How do you grip a surface that keeps switching charge? This site on a bacterial YhcH/YjgK/YiaL family protein mixes aspartates and glutamates with arginines and a lysine, with only a few nonpolar surfaces between them. An antibody Fv has to fit that shape while bringing its own charges close to both friends and rivals. None of the binders here has been made or assayed, so every structure and outcome is a computed prediction.

Target sequence: MIIDTLANMELYKDFNEKIYKGLTFLKETDVATLPVGRYDIDGDAVFALVQEYETKPLDECRWEAHYKYTDIQYVVQGAEQMGYTNIAGTTKTEDRPADDVYFLVAVGDLLQVKEGFFAVFTPEDAHMPGIAIEEPKPIKKVVIKVAL

Starting Fv: VH: EVQLQQSGPELVQPGASVKISCKTSGYTFTSDDIHWVKQSHGKSLEWIGGINPFYNFASYKQSFKDKATLTVDKSSSTAYMELNSLTSEDSAVYYCATGDLDYWGQGTLVTVSA VL: DILLTQSPAILSVSPGERVSFSCRASQSVEDNLHWFQQRINGSPRLLIEYASKLASGIPSRFSGSGSGTDFTLTINSVESEDIADYYCQQNYDEPFTFGSGTKLEIK

Predicted structure:
Amino acid sequence: MIIDTLANMELYKDFNEKIYKGLTFLKETDVATLPVGRYDIDGDAVFALVQEYETKPLDECRWEAHYKYTDIQYVVQGAEQMGYTNIAGTTKTEDRPADDVYFLVAVGDLLQVKEGFFAVFTPEDAHMPGIAIEEPKPIKKVVIKVAL
Amino acid sequence: EVQLQQSGPELVQPGASVKISCKTSGYTFTSDDIHWVKQSHGKSLEWIGGINPFYNFASYKQSFKDKATLTVDKSSSTAYMELNSLTSEDSAVYYCATGDLDYWGQGTLVTVSA
Amino acid sequence: DILLTQSPAILSVSPGERVSFSCRASQSVEDNLHWFQQRINGSPRLLIEYASKLASGIPSRFSGSGSGTDFTLTINSVESEDIADYYCQQNYDEPFTFGSGTKLEIK
């Protein structure tokens, strides 16, 4: 798991080529103006999902993990908390393989991710996105899906 | 108790559109998907598509991409399916269901007059 | 698309008999295969999820088994209220698909 500001993206240039390609898209594209939807960066190997939603109380959020993709979750406007723990010691409760997602019972830490920051979650990282800091508020987020 | 209440039966002319509602209660609307399923008389069930109310993202079976439009109204905890350009082949019972298909609406009969 | 083939189309049994419903997938769906009951004029009702997990509120006479491509729903001792159509469904890959169904009749 990584949390950093997009301004530090050059630290990751040699870390993973596809992750850096995703960060480059976030840097070079005015994502604040993109409509909600999917945007291909490198076909199914790297693509973006532009999302807009209201954050919700912790007790309405769900722990999830992915099989095939690493997430780069970048906050464009607003802020949310994201839960994090390693998948070791978690228990799968629902499986939705068509969406590359499964849901978990897990205990972990809450991390605040604000505008201009990104978090990287690999298939080893259970995460709980969309958590309101206090009350529910609008957020714009881009999720870059990076194939293993 | 989780409940999905659908709008009543529709009798419509060919070429028209219809919008079916699915009002949910007994759970947090944004914490699960809503799926839509077609059942023609005497036939099996056919998945139309699903919508995530939290991310407002819909996916469709290819044959329904130009036929159906899925939407949500979070303020009323209601999902909608609009069917356009109706033909007699669209006459069916249409169901909404939660993301695990564990709770279903009562069904909405759509009859397209010949 | 993943084809689900149910057999037989009709089962006719006496009360108290054990009955089994077959569902075969055209490719592996792992355990992402679910069973539904639909009584006349009713909505589908989830019986078994993930091949073998009994859904909430479903009587223990219902059970499911299998994985990959071959799945079985079993009613250990059929009751008159079990007269219905039975469907298998997969959510392993889009589009999600249902089998053609097996009608259970009671003699």

Numbering runs sequentially along each chain, and antibody residues are marked VH or VL. Each step edits the parent sequence, meaning the best design so far, and is compared with it.

The first step is VL Y50H, in CDR-L2. Tyr50 lies against target Asp95 and hydrogen bonds to its backbone. The edit is worth a look, because it is predicted to impair binding severely. Histidine only grazes Asp95, and the bond from VL Asn32 to that residue goes too, although VH Phe54 gains contact with target Gly130. The shorter ring probably cannot reach as tyrosine does.

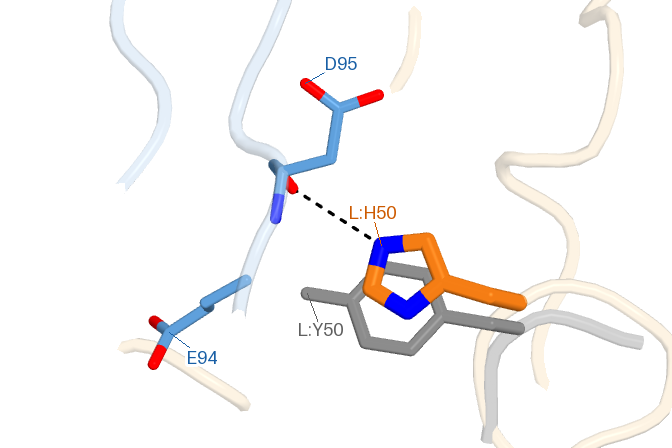
VL Y50H beside target Glu94 and Asp95, with the old side chain in gray, the new one in orange and target residues in blue. Here and below, any dashes link polar atoms that lie close in one sampled model; the text follows the consensus of the predictions, so the two can differ.

Next is VH T30P, in CDR-H1, where the backbone of Thr30 hydrogen bonds to target Lys56. The predicted result is a large setback. Proline makes no lasting contact, VH Thr28 leaves target Glu60, and VH Asp33 loses its salt bridge to target Arg96. Losses on both sides of the edit suggest that the loop has shifted.

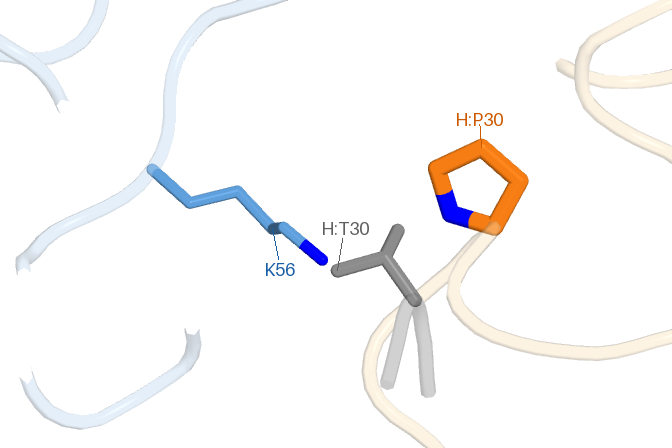
VH T30P near target Lys56.

VH F54R replaces a CDR-H2 ring that rests on target Tyr53 and Lys56. With this edit, the complex is expected to form much less readily. No reliable binding geometry emerges, so there are no new contacts to read. Plausibly, a flexible cation beside a lysine is a poor substitute for a flat nonpolar ring.

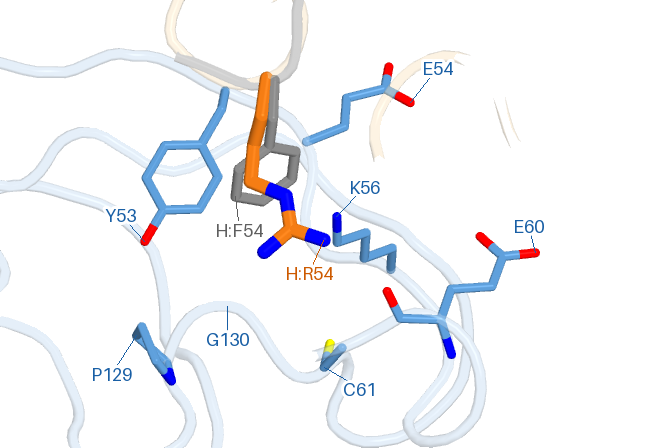
VH F54R laid onto the parent's pose, among target residues including Tyr53, Lys56 and Gly130.

VL N32E changes a CDR-L1 asparagine that hydrogen bonds to target Asp95 and touches target Pro97. Predicted binding suffers badly, and again the model cannot place the Fv with confidence. Glutamate would swap a hydrogen bond donor for a negative charge facing Asp95, which VL Asp31 already approaches, so repulsion is a reasonable guess.

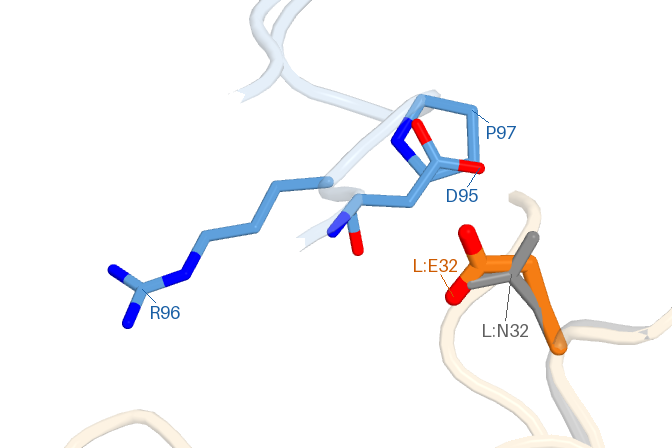
VL N32E laid onto the parent's pose, with target Asp95, Arg96 and Pro97.

VH S31F edits a CDR-H1 serine that only brushes target Lys56, Glu60 and Arg62. In the prediction, this is an improvement. Phe31 settles against Glu60 and Arg62, and its backbone hydrogen bonds to Arg62. Long charged side chains have hydrocarbon stems that a ring can cover, which likely outweighs two costs: VH Asp100 loses its salt bridge to target Arg96, and VH Asp32 nears target Glu94. S31F joins the parent sequence.

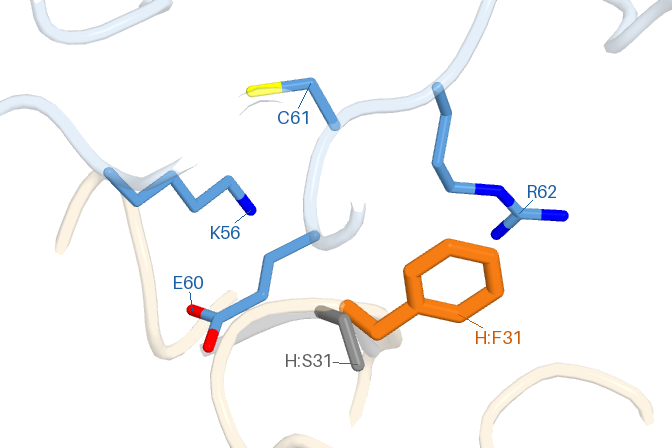
VH S31F with target Lys56, Glu60, Cys61 and Arg62.

VH T30Y returns to the threonine whose backbone bonds to target Lys56. If the binder takes this edit, the complex should form far less readily, by the prediction. Tyr30 hardly meets Lys56, VH Thr28 leaves target Glu60, and VH Phe31 loses its hold on target Arg62. A new contact between VH Phe57 and target Leu49 does not compensate. Proline and tyrosine both lose the backbone bond and unsettle neighbors, so threonine seems to support the loop's fit.

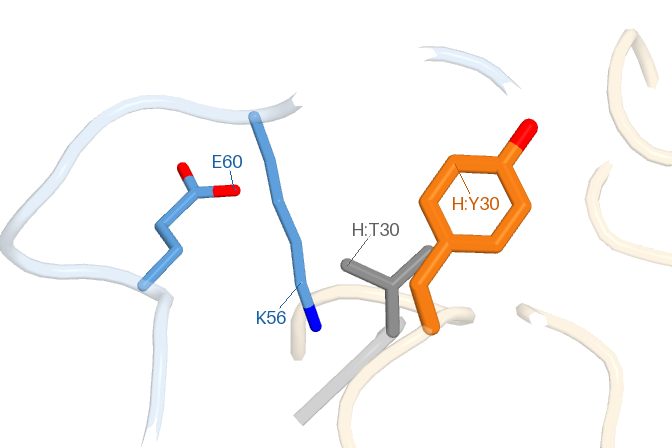
VH T30Y with target Lys56 and Glu60.

VL Y50L swaps out the tyrosine that covers target Asp95 and bonds to its backbone. The edit is predicted to impair binding. Leucine makes only glancing contact, while VL Asn32 moves against Asp95 and VL Asn91 bonds to its backbone. Those substitutes may explain why the loss is smaller than with histidine, but neither replacement reproduces what tyrosine does.

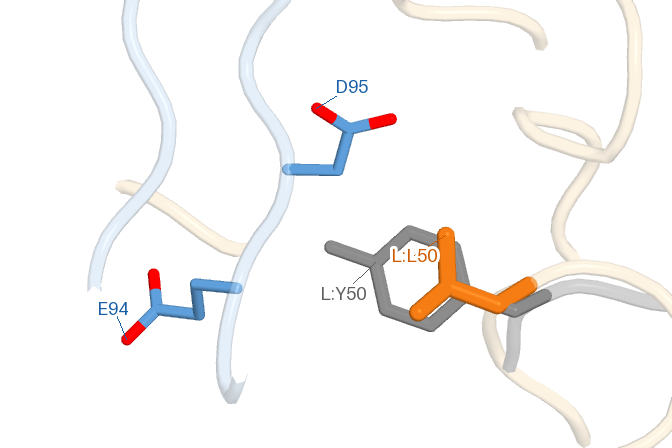
VL Y50L beside target Glu94 and Asp95.

VH F31G removes the ring that lies on target Glu60 and Arg62. The computed verdict is a major setback. Glycine just skims target Lys56 and Arg62, and VH Asp32 loses a salt bridge it has to Arg62 in the parent sequence. Taken with the serine comparison, this suggests that position 31 needs bulk to cover the patch, and glycine may loosen the loop as well.

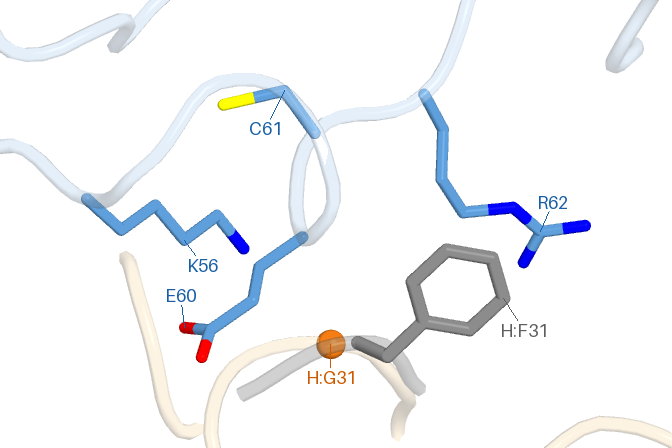
VH F31G with target Lys56, Glu60, Cys61 and Arg62.

VH T28A trims a CDR-H1 threonine that touches target Glu60. The complex is now expected to form more readily. Alanine keeps that contact, and VH Asp100 regains its salt bridge to target Arg96. A methyl group appears to be enough here, and the smaller residue may let the Fv seat better, though the link to Asp100 is indirect. T28A is carried forward alongside S31F.

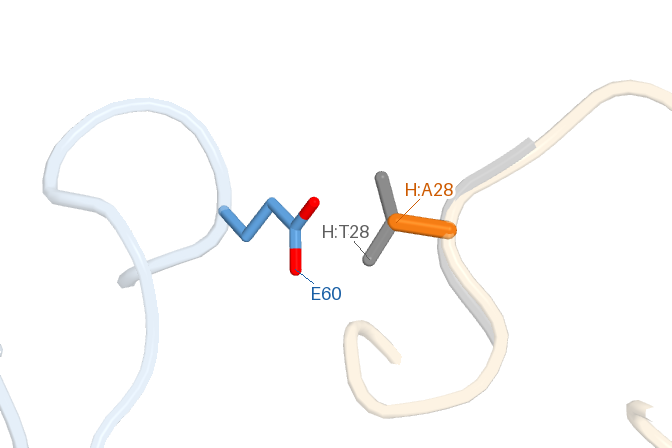
VH T28A next to target Glu60.

VL Y50K puts a positive charge where tyrosine lies on target Asp95 and bonds to its backbone. This one is instructive, because modelled binding falls sharply. No dependable pose is found, despite the acidic neighbor. With histidine and leucine also falling short, the position probably needs tyrosine's combination of ring and hydroxyl, which an opposite charge does not replace.

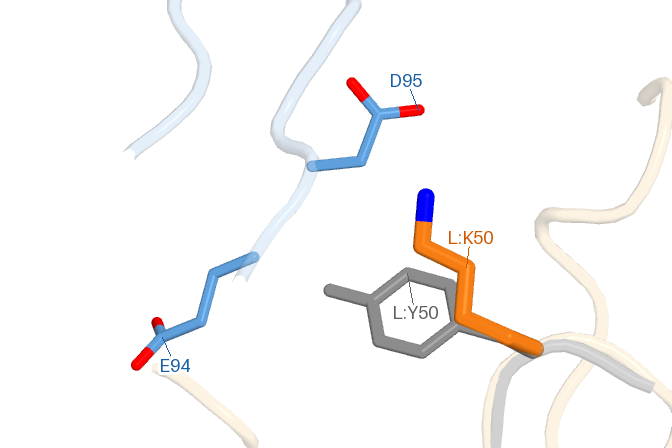
VL Y50K laid onto the parent's pose, with target Glu94 and Asp95.

VH F54Y adds a hydroxyl to the ring that now contacts target Tyr53, Lys56 and Gly130. The prediction amounts to a large setback. Tyr54 still lies on Tyr53 and Lys56, touches target Glu54, and hydrogen bonds to the backbones of Glu54 and Gly130, while VH Phe31 loses its backbone bond to target Arg62. These contacts do not explain so large a drop. Since arginine also fares badly, the spot may simply disfavor a longer side chain with a polar tip.

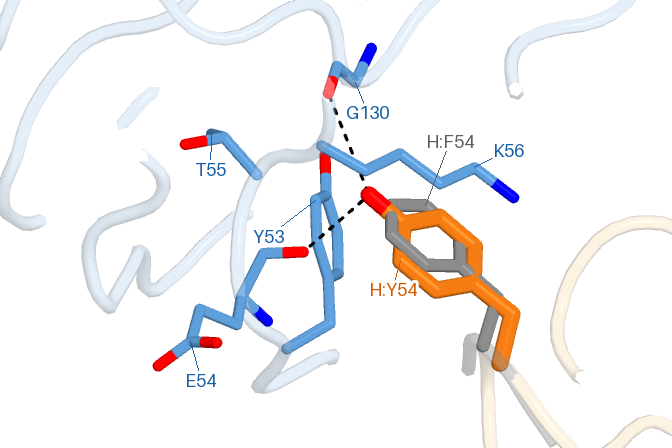
VH F54Y with target Tyr53, Glu54, Thr55, Lys56 and Gly130.

VL Y92F takes the hydroxyl off a CDR-L3 tyrosine that rests on target Pro97 and makes a backbone-to-backbone hydrogen bond with target Ala98. The complex is predicted to form much less readily, and its geometry becomes uncertain. Phenylalanine could in principle make both interactions, so the contacts leave this result unexplained.

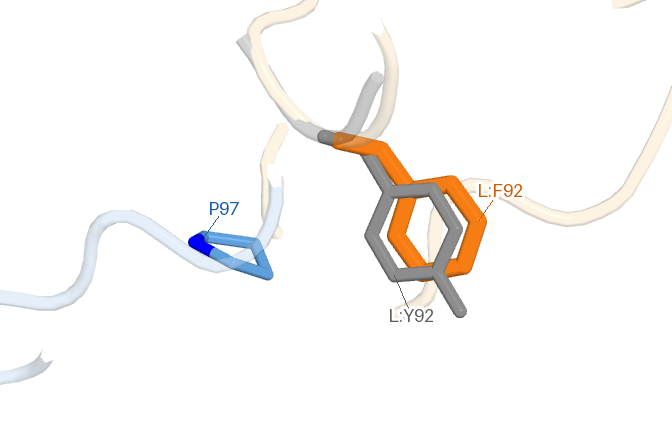
VL Y92F laid onto the parent's pose, beside target Pro97.

VH D33G removes a CDR-H1 aspartate that forms a salt bridge with target Arg96 but also sits near target Asp99. The edit strongly impairs predicted binding. The Fv adopts a different pose, in which the Gly33 backbone bonds to Asp99. The salt bridge likely helps set the orientation, and is worth more than relief from the nearby like charge.

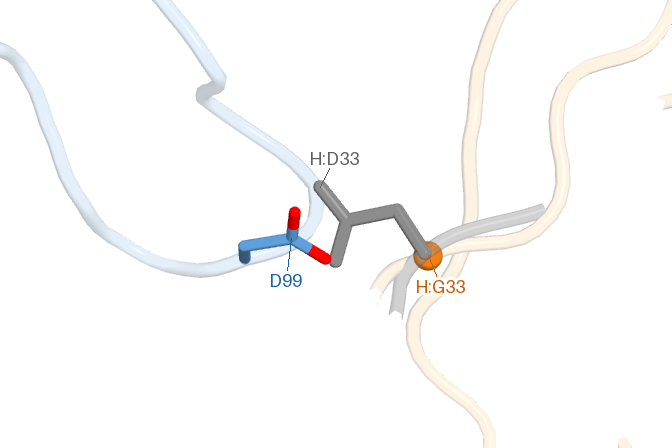
VH D33G near target Asp99, with the old binder laid onto the new pose.

VL E94K reverses the charge of a CDR-L3 glutamate that lies close to target Asp99. The computed outcome is an improvement. Lys94 forms a salt bridge with Asp99 and leans on target Ala98, although VH Phe31 loses its backbone bond to target Arg62. The glutamate had no favorable contact to give up, so turning repulsion into attraction is the likely gain. E94K enters the parent sequence.

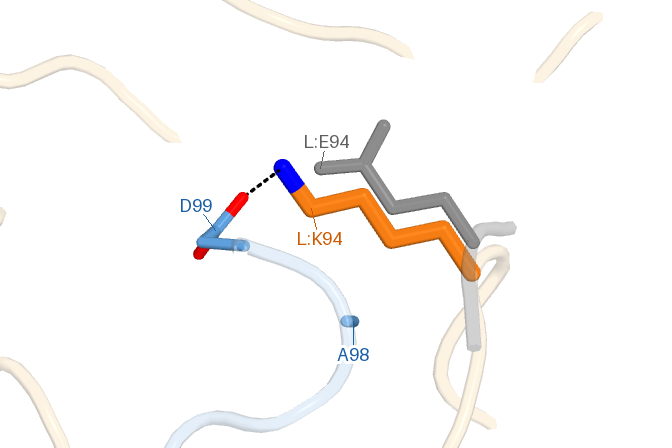
VL E94K with target Ala98 and Asp99.

VH F57E alters a CDR-H2 residue with no persistent target contact. With this edit, the complex is expected to form about as readily as before. Glu57 hydrogen bonds to target Gln51, but a bond at the rim may do little more than replace bonds to water. The parent sequence keeps Phe57.

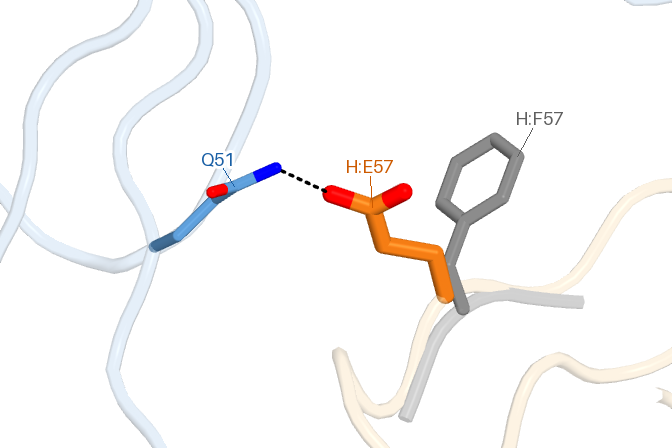
VH F57E near target Gln51.

VH G99A adds a methyl group to a CDR-H3 glycine that only just reaches target Arg96. It deserves attention, because predicted binding drops steeply. Alanine is equally marginal against Arg96, and the changes show up in CDR-H1: VH Ala28 leaves target Glu60, VH Thr30 loses its bond to target Lys56, and VH Phe31 slides from target Arg62 to Lys56. Glycine may allow a tight fit or a backbone shape on which the neighboring loop depends.

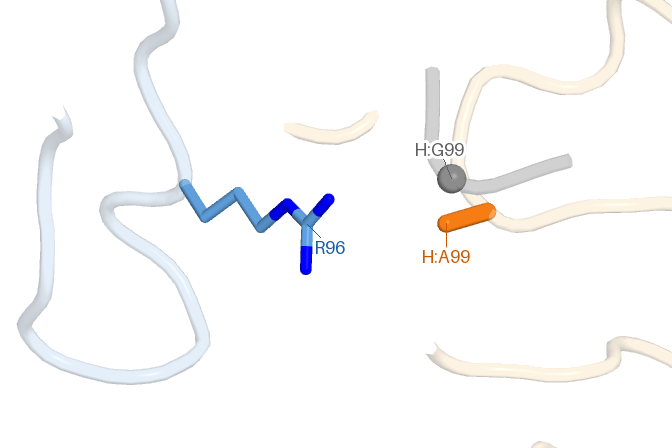
VH G99A beside target Arg96.

VH Y55Q replaces a CDR-H2 tyrosine that lies across target Gln51 and Tyr53. The predicted result is a setback. Glutamine retains only the Gln51 contact, and VH Phe54 loses touch with target Gly130. The broad ring probably spans both target residues while steadying its neighbor.

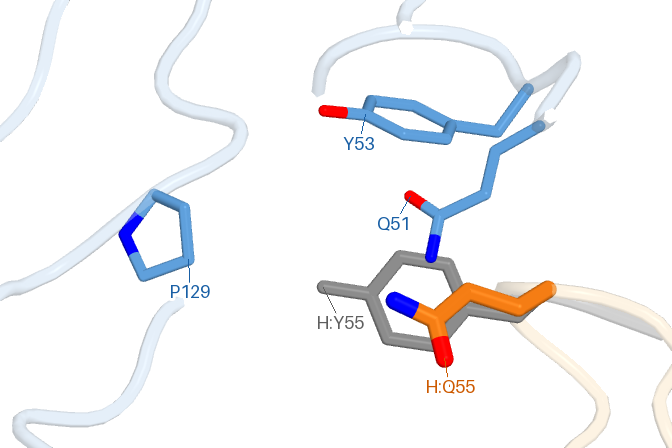
VH Y55Q with target Gln51, Tyr53 and Pro129.

The best design overall carries VH T28A/S31F and VL E94K. It is predicted to bind far better than the starting Fv, and its interface is modelled with confidence.

Final Fv: VH: EVQLQQSGPELVQPGASVKISCKTSGYAFTFDDIHWVKQSHGKSLEWIGGINPFYNFASYKQSFKDKATLTVDKSSSTAYMELNSLTSEDSAVYYCATGDLDYWGQGTLVTVSA VL: DILLTQSPAILSVSPGERVSFSCRASQSVEDNLHWFQQRINGSPRLLIEYASKLASGIPSRFSGSGSGTDFTLTINSVESEDIADYYCQQNYDKPFTFGSGTKLEIK

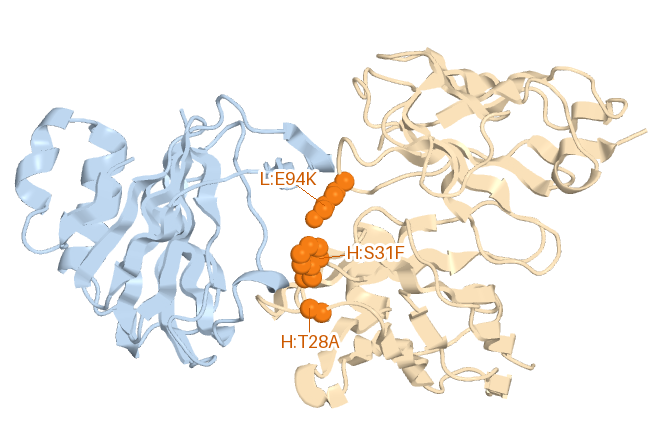
The whole final complex, with the target in pale blue, the binder in pale orange and side chains that differ from the start as orange spheres.

So what does this target want? Around target Lys56, Glu60 and Arg62, the predictions favor a small alanine at VH 28, threonine at VH 30 and a bulky ring at VH 31, with glycine kept at VH 99. Around target Tyr53, they favor phenylalanine at VH 54 and tyrosine at VH 55. Along the target stretch from Asp95 to Asp99, they favor tyrosines at VL 50 and 92, a neutral amide at VL 32, an aspartate at VH 33 facing Arg96, and a lysine at VL 94 facing Asp99. VH Asp32, paired with both target arginines, and VL Phe96, on target Ala98, also contribute contacts but were never varied.

The predictions argue against extra negative charge near target Asp95 or Asp99, polar tips at VH 54, and edits that dislodge CDR-H1. Charge matching pays where it removes a repulsion at little cost in contacts, but not where it displaces a well-seated ring, and an added hydrogen bond is no guarantee of better predicted binding.